User: A lone tryptophan in the flagellar secretion chaperone FliS, from Gammaproteobacteria, lies in the site this 64-residue minibinder covers.

Target: MSNSSLQQYRNVQAQSALEGASPHKLISMLLEGLLGNLAAAKGGVERNESSLKGEKLGRAIAIIDNLRASLDLDQGGEVAVNLRDLYDYMEPRLLKANMDNDVAIIDEVVALVRGIKEAWDAIPPDQQAPLEETGTASPGEAF

Starting binder: SDERVLKWYRFANGDEDSAAAEEGVRDSALGMIPELARLKRRDPEVFERFARVVRDARRRVPGR

The two are predicted to dock like this:
């Protein structure tokens, strides 16, 4: 009942923000969401809010798990292996940060994620142009 | 579809049940490697710049 109405409102808001988003943009937004959860977890540690801290670190680890699971090591070569190793490093560090309430570890992981996201965002959108610029025009892209 | 994209977005922002959101993300076939493979074919220099940043970051963390 009321949850359905709130869900629909949130769906419209999210759909509007993501309309026409490329795969590159969606991945950039996933990395931004990861940074947001890490920032919220850091705030939870600083304000002694253990439940919030645990929730946000758990969400961050789930995002990292999905980034790692989507790597195709057979196709990605060295870059996929290096990304896997970075993600595999981050998860135990975040578990330790949660156990020890260690903000410096959160900051370490933030720096790694920020570096990846900045490099990802530095890829020029025009050089990622859709494979068939004129062949299959998408109405969603037109916006 | 739009519903999978919305679940993915909510998963990233913590707005939805994580089990359902995680399933939606896995089903999207969304990943960095297909995009990087396309980039490598189109612009090897830009690809190598990204790969170098990742390599340098990997070298800064403890080895296995």
């Amino acid at each position: 009942m009321s949850n359905s109405s709130l869900q629909q409102y949130r769906n419209v808001q999210a759909q509007s923000a993501l309309e026409g988003a490329s795969p590159h943009k969606l991945i950039s937004m996933l990395l931004e969401g990861l940074l947001g959860n890490l920032a919220a977890a850091k705030g939870g540690v600083e304000r002694n809010e253990s439940s919030l801290k645990g929730e946000k670190l758990g969400r961050a680890i789930a995002i990292i798990d999905n980034l790692r699971a989507s790597l195709d090591l057979d196709q990605g070569g060295e870059v996929a292996v290096n990304l896997r190793d970075l993600y595999d490093y981050m998860e135990p560090r975040l578990l330790k940060a949660n156990m020890d309430n260690d903000v410096a570890i959160i900051d370490e992981v933030v720096a790694l994620v920020r570096g990846i996201k900045e490099a990802w965002d530095a890829i020029p959108p025009d050089q990622q142009a859709p494979l068939e610029e004129t062949g299959t025009a998408s109405p969603g892209e037109a916006f | 579809s739009d519903e999978r994209v919305l679940k993915w977005y909510r998963f990233a922002n913590g707005d939805e049940d994580s089990a359902a959101a995680e399933e939606g993300v896995r089903d999207s076939a969304l990943g960095m490697i297909p995009e990087l493979a396309r980039l490598k074919r189109r612009d090897p220099e830009v690809f190598e710049r990204f790969a170098r940043v990742v390599r340098d970051a990997r070298r800064r963390v403890p080895g296995r």

How does the binder sit there?

Advisor: Its second and third helices meet that tryptophan, target W120, while its first lies against target L26, L30 and I63. Every structure and binding verdict here comes from computation, with nothing measured. Each variant is compared with the baseline, the best design so far.

User: The backbone of binder A12 hydrogen-bonds to target N37. Does A to V at position 12 cost any binding?

Advisor: No, predicted binding holds, and the baseline stays. Valine keeps that bond and adds contact with target L30 and G33, apparently too little to matter.

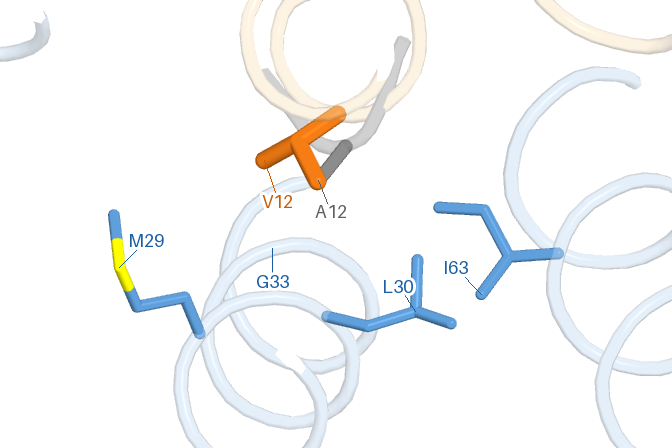
A to V at position 12, with the old side chain gray, the new one orange, and target M29, L30, G33 and I63 blue. Only one of the repeated predictions is pictured each time, with dashes for its possible hydrogen bonds; the text counts only contacts that most of the models share.

User: Binder D15, in a loop, has no stable contact with FliS. Assume D to E at position 15. Is binding predicted to drop?

Advisor: No, it's predicted to stay level. Glutamate only grazes target N11, probably too lightly to count. D15 stays.

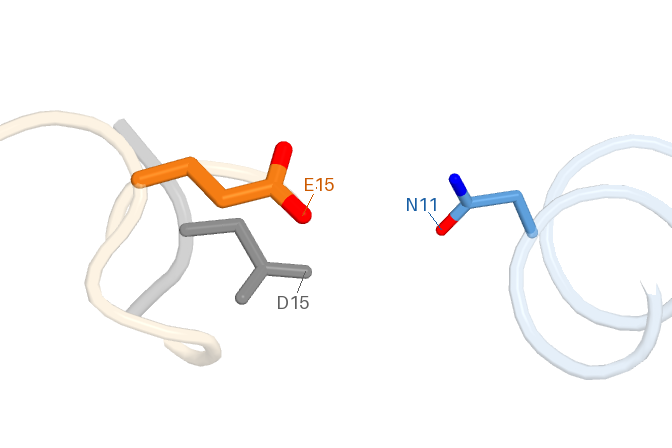
D to E at position 15, beside target N11.

User: Binder S28, in helix 2, also lacks a regular partner. Is S to V at position 28 a gain or a loss?

Advisor: A predicted gain, and it becomes the baseline. Valine settles against target L26, I27 and L30, a greasy patch that likely suits its methyl groups better than serine's hydroxyl. Nearby, binder V25 picks up target L30, while the binder's own L30 leaves target P23 and I27.

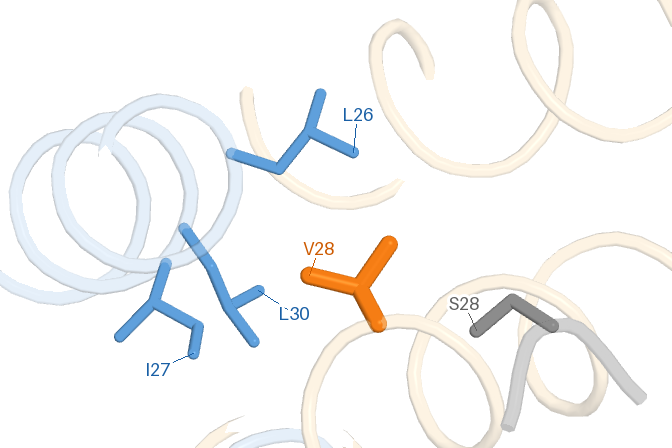
S to V at position 28, with the old binder overlaid on the new pose, near target L26, I27 and L30.

User: Binder Y9 touches target A14, A17, L18 and M29, and binder A37 touches target Q75. Do Y to I at position 9 and A to Q at position 37 together cost anything?

Advisor: No cost is predicted, and neither is carried forward. Isoleucine retains only target A14 and L18, while glutamine adds hydrogen bonds to Q75. A loss and a gain may cancel, but the pair can't show that.

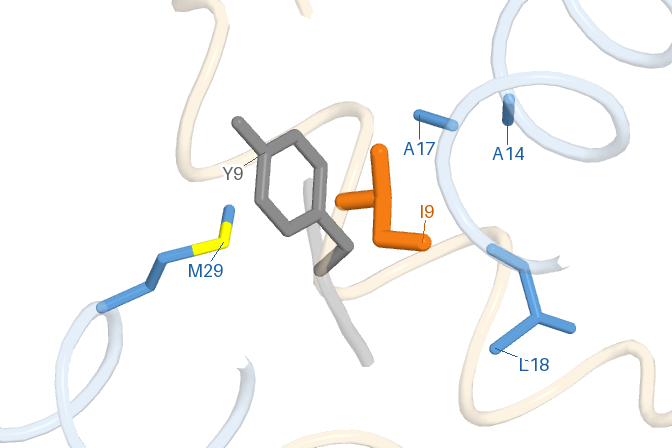
Y to I at position 9, with target A14, A17, L18 and M29.

User: Binder A29 rests on target L67, its backbone bonding to S70. Binder I33 contacts target L71, Q75, G76 and A80. Assume A to G at position 29 with I to T at position 33. Does predicted binding drop?

Advisor: Yes, it's predicted to drop, so the baseline stands. Glycine keeps no stable contact. Threonine stays by target Q75 and trades its other partners for D72, hydrogen-bonding to that backbone. Lost packing or glycine's tendency to loosen helices could be responsible, though this variant doesn't separate the mutations.

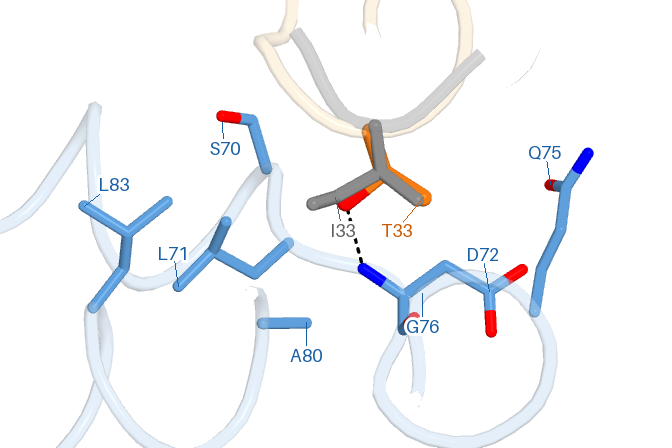
I to T at position 33, among target L71, D72, Q75, G76 and A80.

User: Binder E35 lies against target P23. Is E to F at position 35 a gain or a loss?

Advisor: Seemingly a wash in predicted binding, so E35 remains. The ring reaches target H24, W120, I123, Q127 and Q128. The contacts don't explain why that brings no benefit.

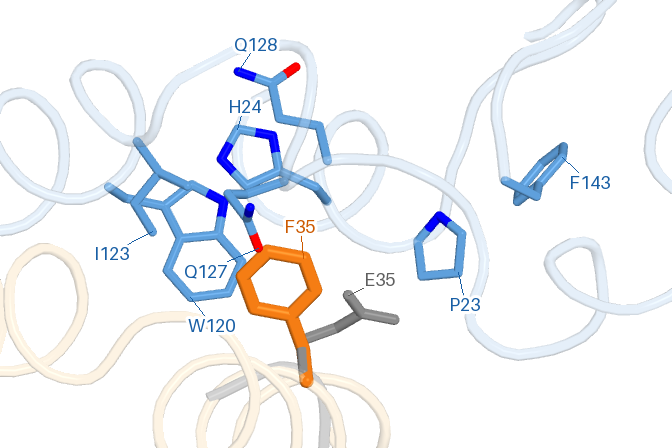
E to F at position 35, with target P23, H24, W120, I123, Q127 and Q128.

User: Binder F50, in helix 3, covers target V79, A119 and W120. Does F to L at position 50 cost binding?

Advisor: Yes, some predicted binding is lost, and F50 stays. Leucine touches target A119, W120 and I123, but both it and binder A51 lose target V79. The larger, flat ring probably spans this hydrophobic surface better.

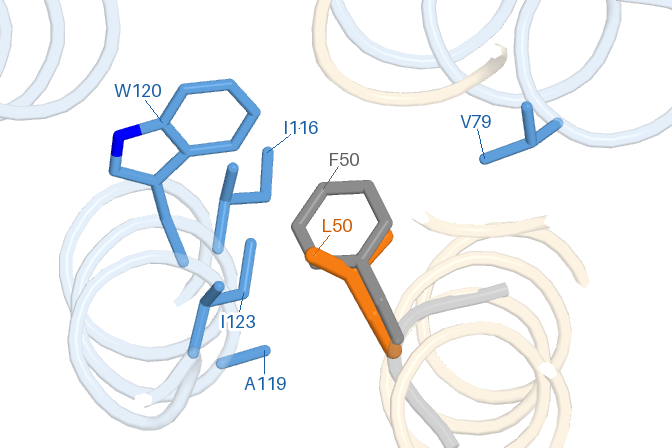
F to L at position 50, against target V79, A119, W120 and I123.

User: Assume I to T at position 33 alone, replacing the isoleucine that meets target L71, Q75, G76 and A80. Is binding expected to fall?

Advisor: No, it's expected to stay level, and I33 is retained. Threonine again touches target Q75 and bonds to the D72 backbone, perhaps offsetting the lost packing. That points to the glycine, alone or in combination, in the earlier double mutation. The bond from binder A29 to target S70 disappears here too, so it seems dispensable.

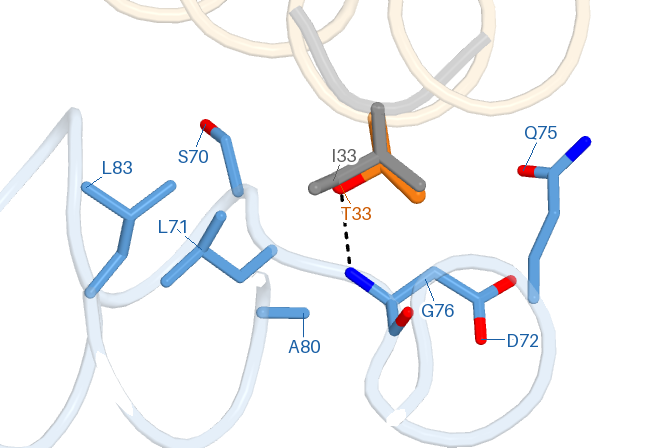
I to T at position 33, near target S70, L71, D72, Q75 and A80.

User: Back to binder E35 and its contact with target P23. Does E to W at position 35 cost anything?

Advisor: No, computed binding holds, with no change of baseline. Tryptophan keeps target P23 and adds H24, W120 and I123. As with phenylalanine, covering more surface here seems to earn little.

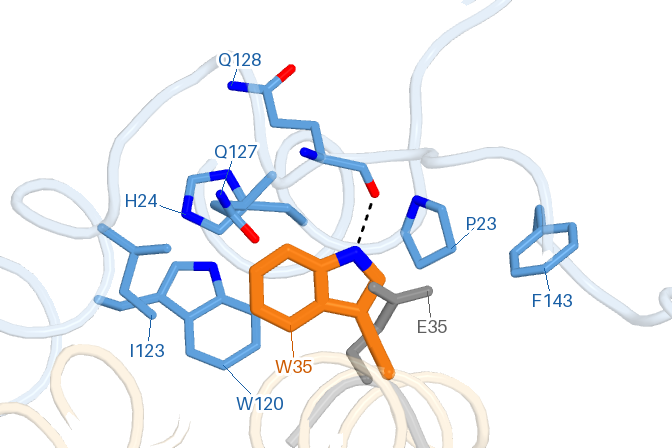
E to W at position 35, with target P23, H24, W120 and I123.

User: Binder A12 still offers only its backbone bond to target N37. Assume A to L at position 12. Is binding predicted to drop?

Advisor: No, it's predicted to rise, and L12 joins the baseline. Leucine keeps the bond and lies across target L30, G33 and I63. A glycine leaves a hollow on a helix, and leucine plausibly fills the one at G33 better than alanine does.

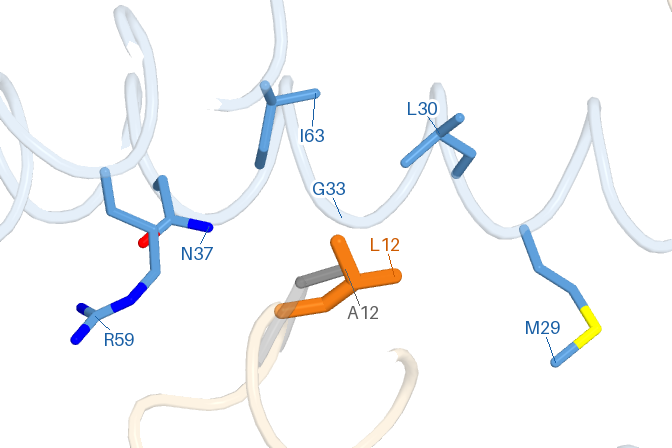
A to L at position 12, facing target L30, G33, N37 and I63.

User: Binder I33 still sits among target L71, Q75, G76 and A80. Is I to Y at position 33 a gain or a loss?

Advisor: A predicted loss, so isoleucine stays. Tyrosine touches target D72, Q75 and G76 and bonds to the Q75 backbone, but gives up L71 and A80. Threonine sheds those two harmlessly, so bulk may be the trouble: binder A37 also loses target Q75, and binder E22 its hydrogen bond to target N66.

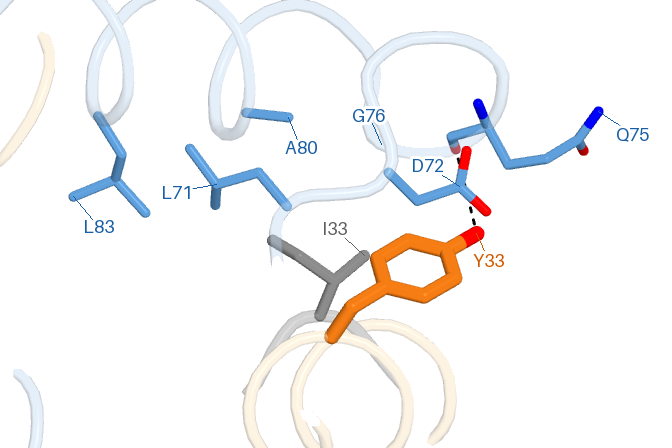
I to Y at position 33, among target L71, D72, Q75, G76 and A80.

User: Binder V5, in helix 1, leans on target L18. Does V to E at position 5 cost binding?

Advisor: No, modelled binding holds. Glutamate only brushes target L18, which suggests this contact carries little weight. The baseline keeps V5.

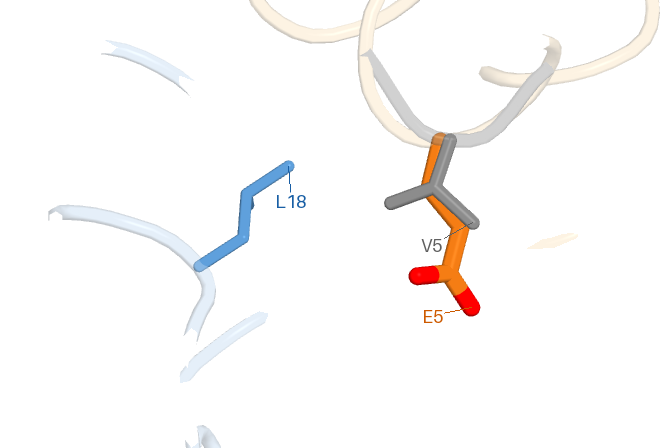
V to E at position 5, beside target L18.

User: Binder W8 contacts target L18, L26 and L30, and binder L30 touches target S70. Assume W to A at position 8 with L to K at position 30. Is a drop predicted?

Advisor: No, binding is predicted to rise, and both enter the baseline. Alanine has no lasting contact, while lysine stays on target S70. Binder F11 gains target A62 and binder R26 gains target S70, though binder V28 loses target I27. Removing the big ring may let the helices settle, or lysine may suit the polar surroundings better. Neither mutation can be credited alone.

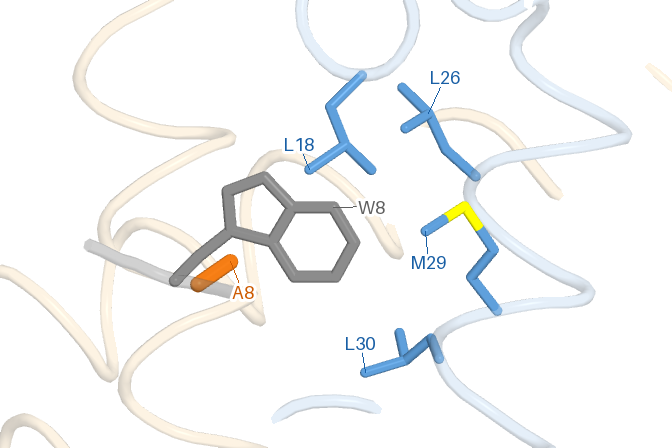
W to A at position 8, with target L18, L26, M29 and L30.

User: Binder A29 now touches just target L67. Is A to W at position 29 a gain or a loss?

Advisor: Seemingly a loss, by the prediction, so A29 stays. Tryptophan contacts target I27, L30, L31, L67, S70 and Y87 and bonds to the L67 backbone. Yet binder F11, R26 and E35 lose target A62, A69 and W120 respectively, so fitting the ring in may disturb the wider interface.

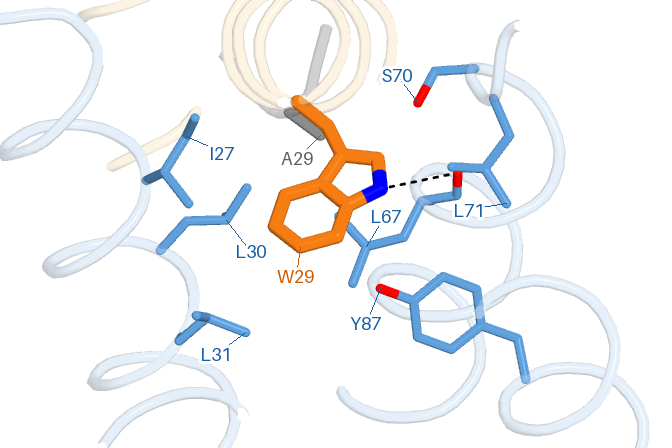
A to W at position 29, among target I27, L30, L31, L67, S70 and Y87.

User: Binder L12 meets target L30, G33, I63 and N37. Binder E35 now touches target W120 and bonds to the A129 backbone. Do L to V at position 12 and E to I at position 35 cost anything?

Advisor: No, predicted binding holds, and the baseline is unchanged. Valine keeps all but target L30, and isoleucine lies on target P23, H24 and W120. Unlike before, valine reaches target I63, which may be enough, or isoleucine may mask a small loss.

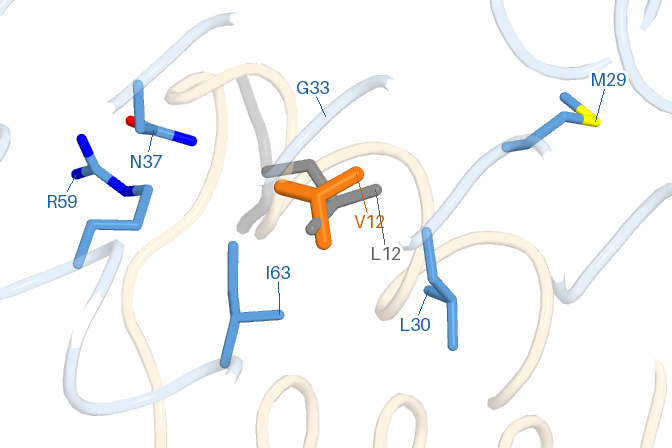
L to V at position 12, facing target L30, G33, N37 and I63.

User: Binder F11 lies over target R59, A62 and I63, its backbone bonding to R59, and binder A51 touches target V79. Is F to L at position 11 with A to S at position 51 a gain or a loss?

Advisor: A computed loss, and neither is kept. Leucine holds only target R59, bond included, and serine merely skims target E78 and V79. Both mutations thin the hydrophobic contact, so either could be responsible.

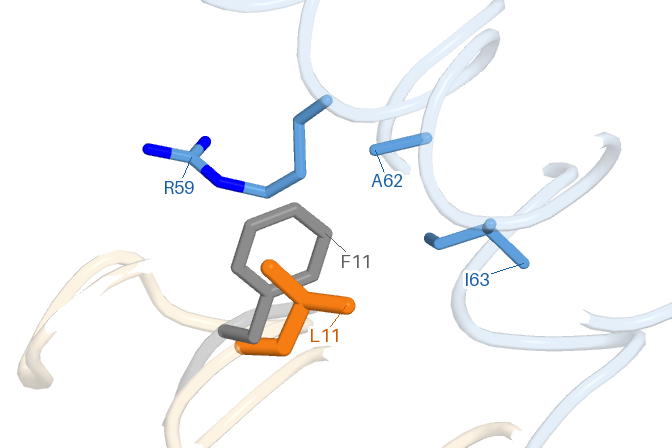
F to L at position 11, against target R59, A62 and I63.

User: Which design ranks highest overall?

Advisor: The one with S to V at position 28, A to L at position 12, W to A at position 8 and L to K at position 30. Its predicted binding is far better than the start's, and its interface is modelled with confidence.

Its sequence: SDERVLKAYRFLNGDEDSAAAEEGVRDVAKGMIPELARLKRRDPEVFERFARVVRDARRRVPGR

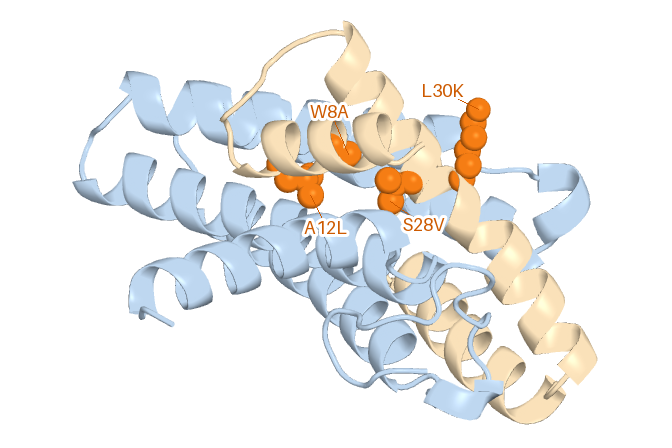
The whole final complex, with FliS pale blue, the binder pale orange and side chains that differ from the start as orange spheres.

User: What does FliS want from a binder?

Advisor: The predictions favor hydrophobic side chains sized to their spots: valine at binder position 28 against target L26 and L30, leucine at 12 over target G33 and I63, and phenylalanine at 50 between target V79 and W120. They also favor A8 with K30, and F11 with A51, each judged only as a pair.

Binder M32 and L36 lie on target W120, binder R26 hydrogen-bonds to target N66, and binder R55 and R58 form salt bridges with target E78 and D85, though no variant tests these.

Position 29 fares best as alanine, and 33 accepts isoleucine or threonine. Extra contact alone isn't enough, since large rings at 35 bring no predicted gain. The predictions argue against tryptophan and probably glycine at 29, tyrosine at 33, and shrinking F50 to leucine.